The starting design is an 80-residue minibinder that lays two strands against a galectin from Pseudocrenilabrinae, one near each end of the target chain.

Target sequence: QDMIIKNMTFKVEQTLTVVGVIKSDPKRFVVDIGESEDRIAFHFNPCFDDNRHINIIVCNSFEGGNWHQEQYEKSFPFSPGKEFKVYITVFTSFFVVTLSNGSTFCFPNRMGAEKYSVMGFHGDAVIRSIEIK

Starting binder: ERPPLIKQFSGDKPFTAEIARGRIVYSNLPPTDDNTSIRIDFDYEPLGDSLLVTVTVTVTKKDPETGEETETIYIDSVLL

Backbone model:
């Protein structure tokens, strides 16, 4: 998957819902939320087998030409060849992620913006739908 | 590399969709708020050595006075 959505407003208190199907031999997939392709406020990266990351969610931000502090989440309700559903709600201070198994975690909104307009979808998942409400 | 493919929606569409270098790029999608939601659905069909992607954009607006909802649906297809 390699898809960019520009100028789609995702603002504080809205929820992004992503539905997709994981490929049969996946390494990783990515959902990016940011101000541009080069200013990523939330990089959501479930890794199945990517370098030393085995079945772990890697979260980060990218700004000023640099990746920042990684955050790891152990809940991993993603399986090769299976459909997934992820909910991401943005607030002034953090993103709240709800996974299909009901697990919830937060990631800091380091850029602190009230809205983001660029989303990226990359890697070993096929995206079926995206919703903001 | 494939040349960029740009499709412009005419008439009343508030946004444009384009394909660039095997990527789907949307521009100028309507803003969302408490009374507006946007859903994008993707359908993928193999077509020879290419992939036909049908994109359905549904904009749902709610009248804050009556609660009545209206949907505006835009459909386009691109070949990757």

All structures and effects on binding described here are computed predictions, not laboratory measurements.

In the binder's second strand, Ile24 and Tyr26 make backbone hydrogen bonds with target Ile4 and Lys6. In its third, Ile38, Ile40 and Phe42 pair with target Ile132, Ile130 and Arg128. Both binder isoleucines lean on target Met8, while Phe42 nestles among target Met3, Ile127, Arg128 and Ile130. Each mutant is made from, and compared with, the best design so far, called the reference.

Problem: What does Y26R/D33S/D41G/F42D do?

Solution: It is predicted to weaken binding greatly, and no reliable pose emerges. Binder Tyr26 had rested on target Ile5, and Phe42 on a largely hydrophobic patch. Replacing both rings with charges probably makes those surfaces costly to bury, though no swap is tested alone.

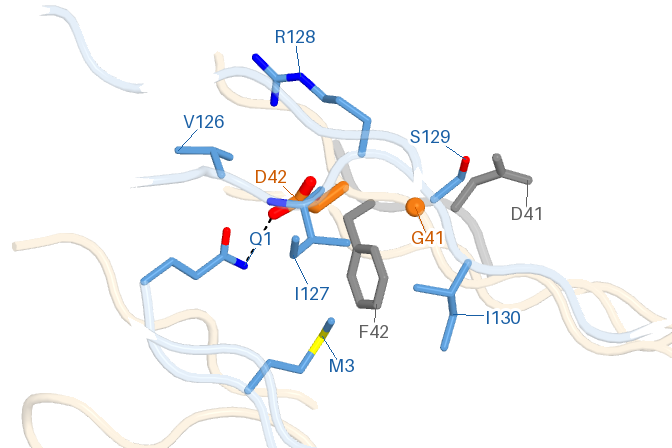
F42D and D41G near target Met3 and Val126 through Ile130, with old side chains gray, new ones orange and target residues blue. The close-ups each come from a single predicted structure, whose polar contacts are dashed; the text follows the consensus of the predictions, so the two can differ.

Problem: How does R23K/I24M/T32K/I38H fare?

Solution: It comes out behind in the prediction. Binder Thr32 had hydrogen-bonded to target Thr9 and Gln14, whereas Lys32 only grazes the surface. His38 keeps its backbone pairing but leaves target Met8, and Lys23 trades a salt bridge with target Glu37 for a like charge near target Lys6. Any of these could contribute.

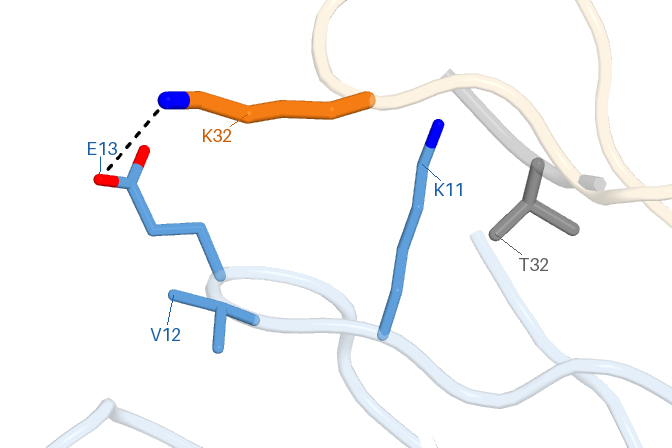
T32K near target Lys11, Val12 and Glu13, with the old binder laid onto the new pose.

Problem: What follows from K7I/Q8D/S10E/T32F?

Solution: Predicted binding is improved, and this becomes the reference. The pose shifts, and the binder's first strand takes over pairing from the second. Ile7 makes backbone bonds with target Ile4 and Lys6, Asp8 hydrogen-bonds to target Asn7, and binder residues 3 to 5 meet target Gln1 and Asp2. Phe32 gives up threonine's hydrogen bonds to lie against target Met8 and Thr9, while Glu10 hardly reaches the target. Isoleucine's preference for strands may encourage the new pairing, but the credit belongs to the group.

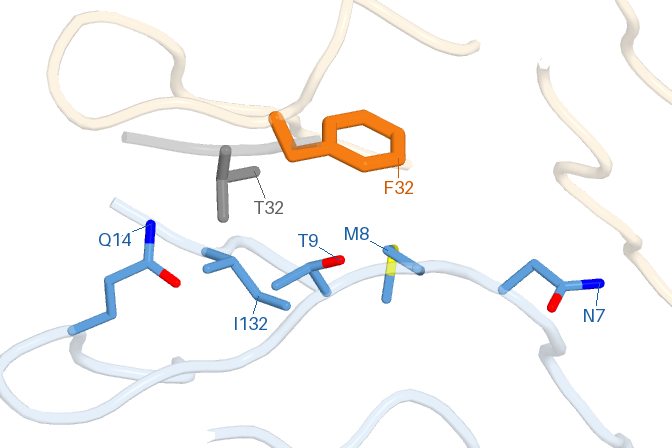
T32F beside target Met8, Thr9, Gln14 and Ile132.

Problem: What is the effect of I7S/D33E/I38A?

Solution: The predicted effect is strongly negative. The pose moves, Ser7 loses the backbone bonds of Ile7, and binder residues 3 to 5 release target Gln1 and Asp2. Ala38 still pairs with target Ile132 but no longer reaches Met8. Backbone pairing may need support from substantial side chains.

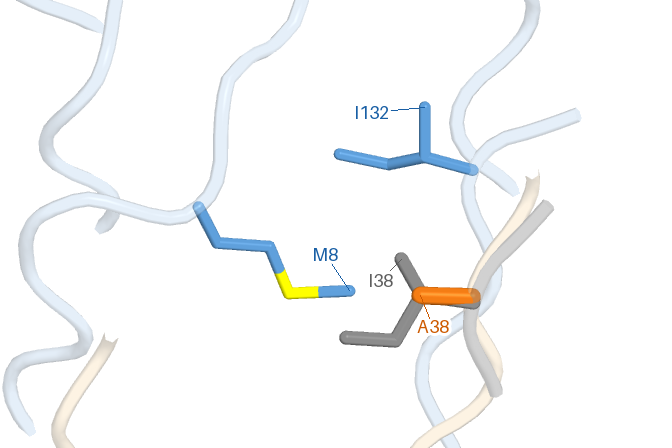
I38A beside target Met8 and Ile132.

Problem: How does R2N/I6Y/I7Y/I40F compare?

Solution: Predicted binding is sharply reduced. Binder Ile6 had touched target Lys6 and Ile7 had paired with the target backbone, but neither tyrosine holds a steady contact. Phe40 keeps its predecessor's contacts and adds target Ile5, so the first strand seems the likelier source of trouble.

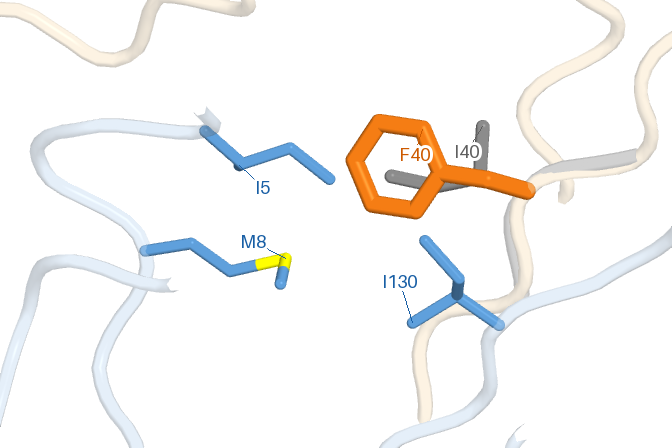
I40F among target Ile5, Met8 and Ile130.

Problem: What happens with P4Y/I6Y/F32N?

Solution: This mutant is predicted to weaken binding. Binder Tyr4 stays on target Asp2, and Tyr6 adds contact with target Ile4 and a hydrogen bond to Lys6. Asn32 bonds to target Thr9 and Gln14 but gives up the ring's contact with Met8. The new polar bonds may not repay that lost hydrophobic cover.

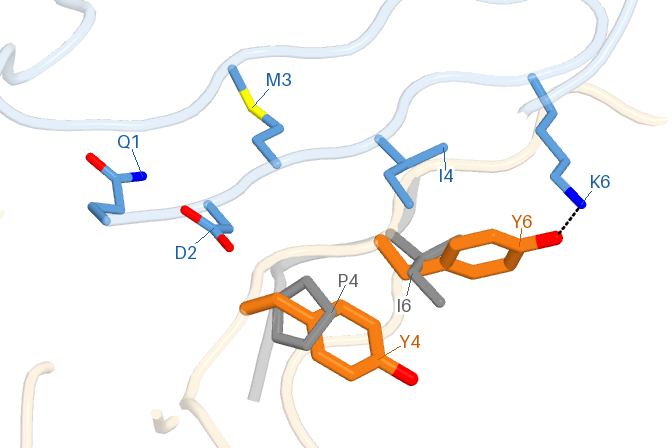
P4Y and I6Y alongside target Asp2, Ile4 and Lys6.

Problem: Where does I6M/F9I/F42W land?

Solution: It falls behind in the prediction. Binder Phe9 had lain against target Ile5, Asn7 and Met8 and paired with Lys6, whereas Ile9 makes just a backbone bond to Asn7. Met6 only brushes target Ile4. Trp42 stays in the hydrophobic patch, which suggests that the cost lies in the loosened first strand.

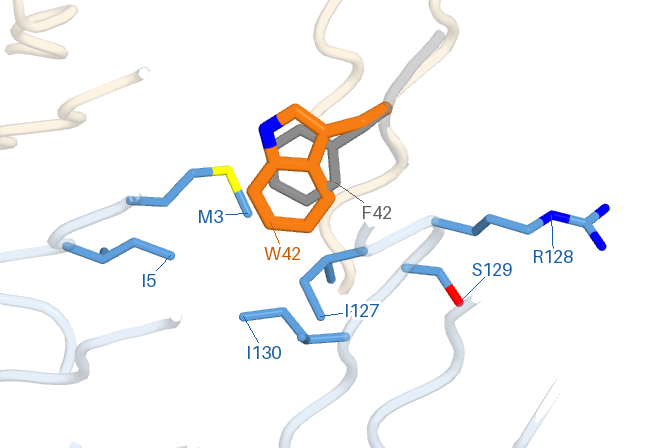
F42W among target Met3, Ile5, Ile127 and Ile130.

Problem: What comes of R2L/I7K/D33E?

Solution: Predicted binding is greatly reduced. With lysine back at binder position 7, its backbone bonds vanish, the pose shifts, and binder Arg23 regains its original salt bridge with target Glu37. This partial return to the starting arrangement suggests that Ile7 matters, although two other swaps come with it.

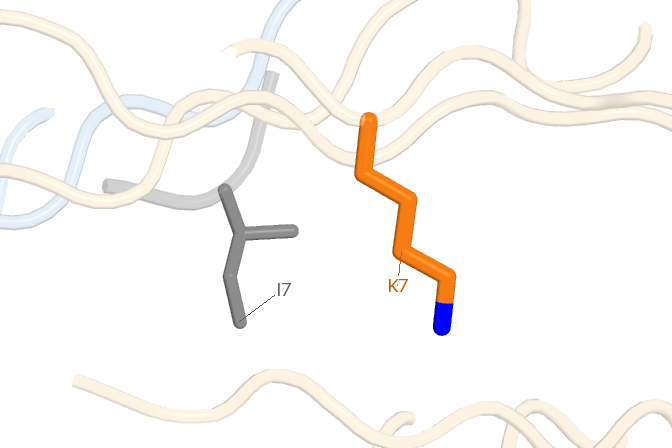
I7K with the old binder laid onto the new pose and no target residue close enough to draw.

Problem: What does adding hydroxyl-bearing rings through F9Y/I40Y/F42Y do?

Solution: It has a large negative predicted effect. Binder Tyr40 and Tyr42 keep their backbone pairing and much hydrophobic contact, but the pose changes and Tyr9 loses everything Phe9 touched. Burying a hydroxyl without a partner is costly, which might apply at any of these sites.

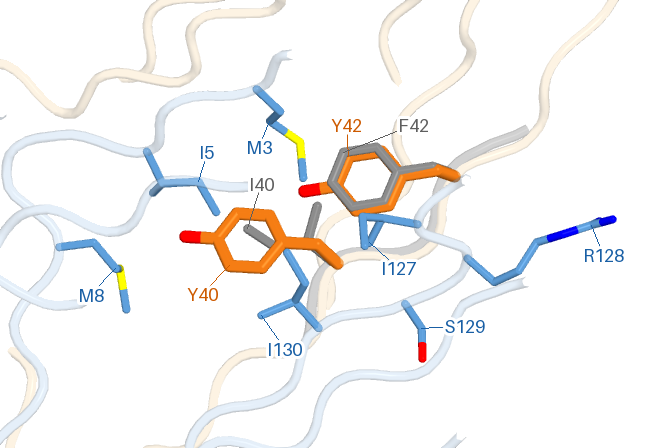
F42Y and I40Y against target Met3, Ile5, Met8, Ile127 and Ile130.

Problem: How does Y26L/S27N turn out?

Solution: It comes out ahead in the prediction and becomes the reference. Neither position steadily touches the target before or after, so direct contacts do not explain this. Elsewhere, binder residues 3 to 5 leave target Gln1 and Asp2, and Arg2, Pro3 and Pro4 gather at target Asn7. The swaps may indirectly favor a different alignment of the first strand.

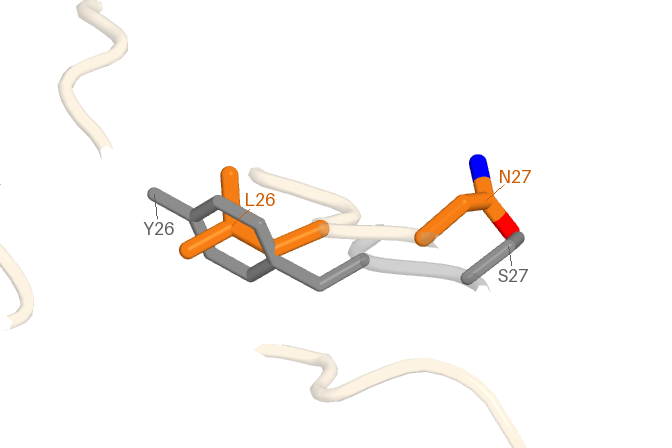
Y26L and S27N, with no target residue near enough to draw.

Problem: What results from P3Q/Y44F?

Solution: Binding is predicted to weaken markedly. Binder Tyr44 had hydrogen-bonded to target Gln1 and the backbone of Ile127; Phe44, lacking the hydroxyl, touches only target Val126. Gln3 loses proline's contact with target Asn7 as the pose shifts. Either the hydroxyl or proline's rigidity could be what is missed.

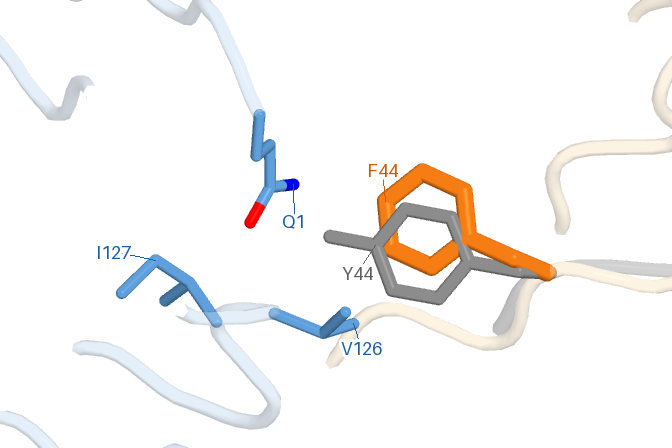
Y44F near target Gln1, Val126 and Ile127.

Problem: How does the design respond to R2P/D12E/T72K/D76E?

Solution: It drops far behind in the prediction. Binder Arg2 had donated a hydrogen bond to the backbone of target Asn7, which proline cannot do. The pose moves, and binder residues 3 to 5 lose target Asn7 and Met8. The other swaps have no steady target contact, though indirect effects remain possible.

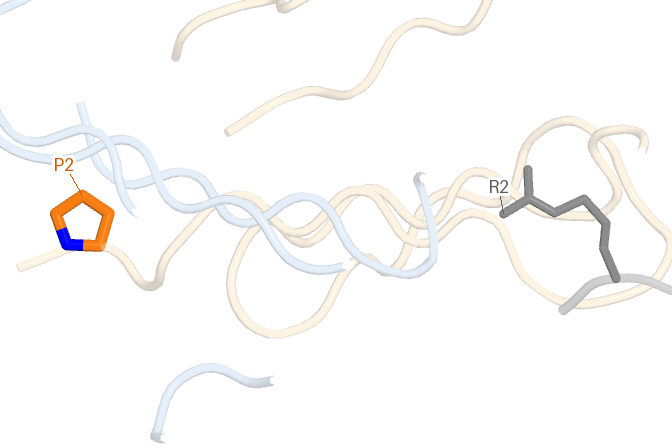
R2P with the old binder laid onto the new pose and no target residue within drawing range.

Problem: What about G11Y/D12E/F15I?

Solution: These swaps are predicted to strengthen binding and are carried into the reference. Binder Tyr11 rests against target Gln1, where glycine had no side chain to offer, while Glu12 and Ile15 make no steady contact. The added surface, or a stiffer strand, plausibly helps, but Tyr11 is not tested alone.

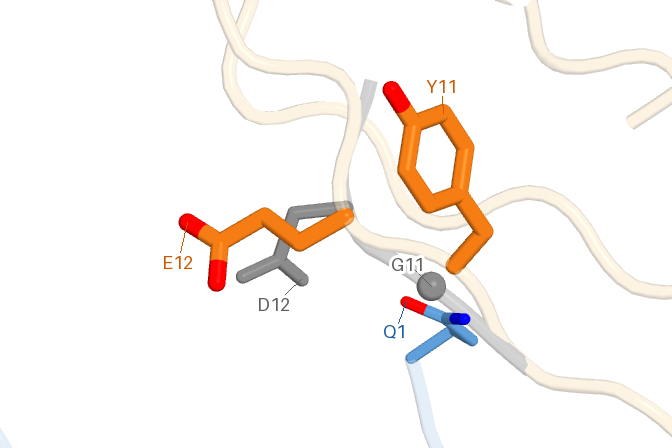
G11Y and D12E with target Gln1.

Problem: Which way does R2P/Y11R/F42L move the prediction?

Solution: Predicted binding is much reduced. Binder Pro2 loses the bond to target Asn7, Arg11 leaves target Gln1, and the binder's opening residues return to their earlier alignment. The smaller Leu42 still touches target Met3 and Ile127 but misses Ile130, so both binding strands give something up.

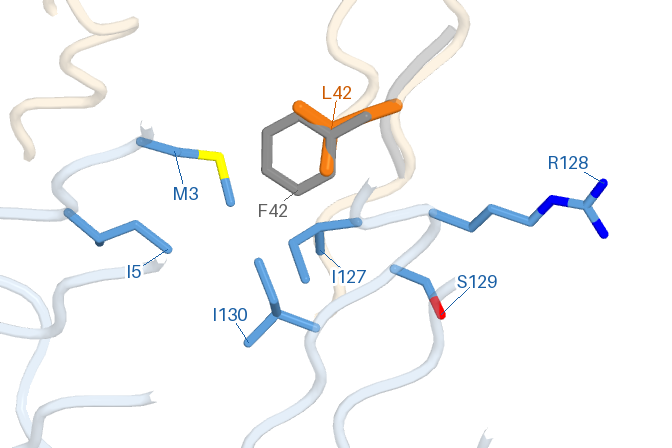
F42L near target Met3, Ile127, Arg128 and Ile130.

Problem: What is the outcome of L5E/I7L/F9Y/I38V?

Solution: The predicted effect is heavily negative. Binder Leu5 had covered target Met8, Ile7 target Met3 and Ile5, and Phe9 target Met3. None of their replacements holds on, and the second strand pairs with target Ile4 again. Val38 preserves its contacts, pointing to the first strand, where added polarity and altered shape may suit this hydrophobic surface poorly.

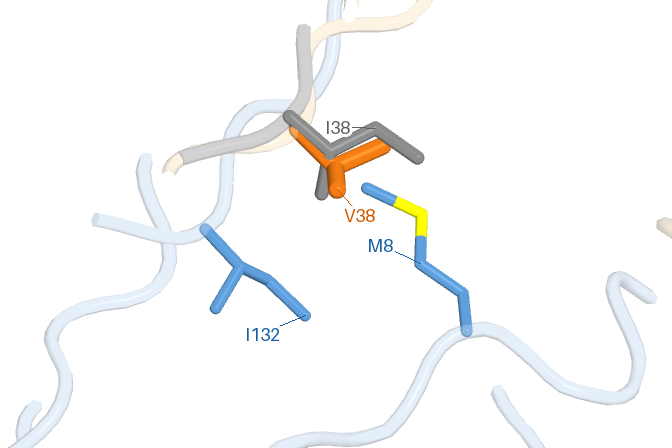
I38V next to target Met8 and Ile132.

Problem: How does D8F/D41Y perform?

Solution: It comes out far behind in the prediction. Binder Asp8 had paired with target Ile4 and formed a salt bridge with Lys6; Phe8 merely leans on that lysine, and the strand realigns. Tyr41 gains contact with target Ser129. The lost charge pair may have helped hold the strand in register.

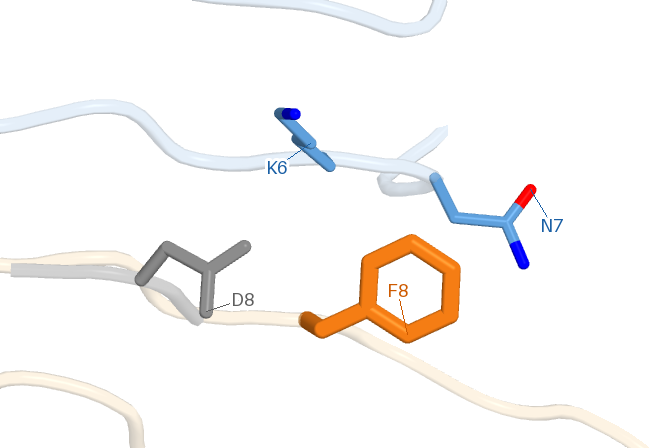
D8F near target Lys6 and Asn7, with the old binder laid onto the new pose.

Problem: What does D33F/I38L/F42S bring?

Solution: It is predicted to weaken binding substantially. Binder Leu38 keeps isoleucine's contacts, and Phe33 finds no steady partner. Ser42 hydrogen-bonds to the target backbone but gives up the ring's hydrophobic contacts, and Tyr44 stops resting on target Ile127. The vacated patch is the likeliest cause.

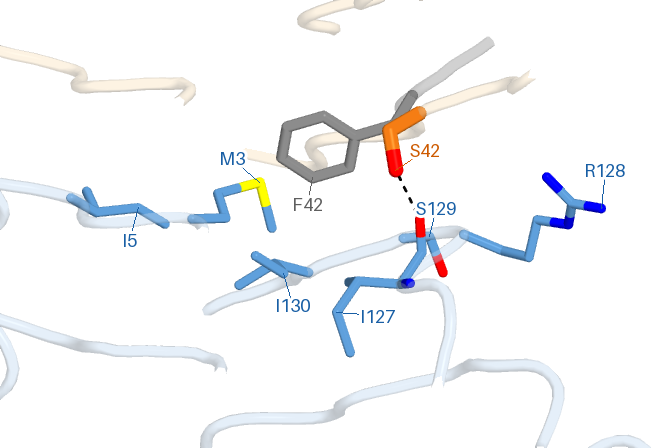
F42S near target Met3, Ile127, Arg128 and Ile130.

The best design combines K7I/Q8D/S10E/T32F, Y26L/S27N and G11Y/D12E/F15I. Its predicted binding is greatly improved over the start, and its interface is modelled with confidence.

Final binder: ERPPLIIDFEYEKPITAEIARGRIVLNNLPPFDDNTSIRIDFDYEPLGDSLLVTVTVTVTKKDPETGEETETIYIDSVLL

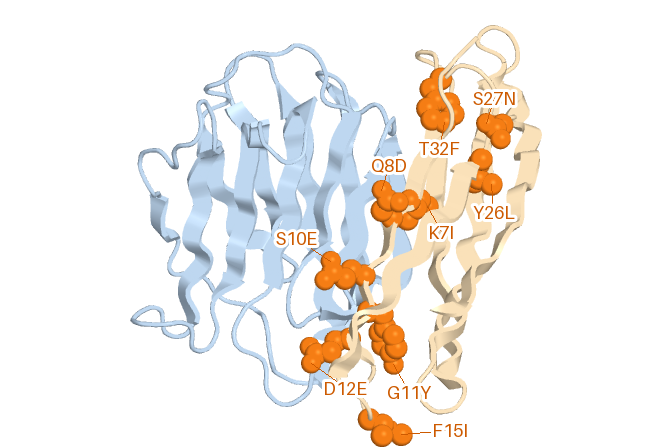
The final complex, with the target pale blue, the binder pale orange and side chains that differ from the start as orange spheres.

The predictions favor a binder that pairs a strand with each end of this target's chain. In the first strand, binder Ile6, Asp8 and Glu10 bond to the backbone of target Lys6, Ile4 and Asp2, with Asp8 also matching the lysine's charge. Hydrophobic Leu5, Ile7 and Phe9 cover target Met8, Ile5 and Met3, flanked by Arg2 at target Asn7 and Tyr11 at target Gln1. In the third strand, they favor aliphatic side chains at 38 and 40 against target Met8, phenylalanine at 42 among target Met3, Ile127 and Ile130, and a hydrogen-bonding tyrosine at 44.

They disfavor small or charged residues at binder position 42, proline at 2, loss of the acid at 8, and every replacement tried for Ile7 or Phe9. Because the swaps always come in groups, each of these preferences remains an inference.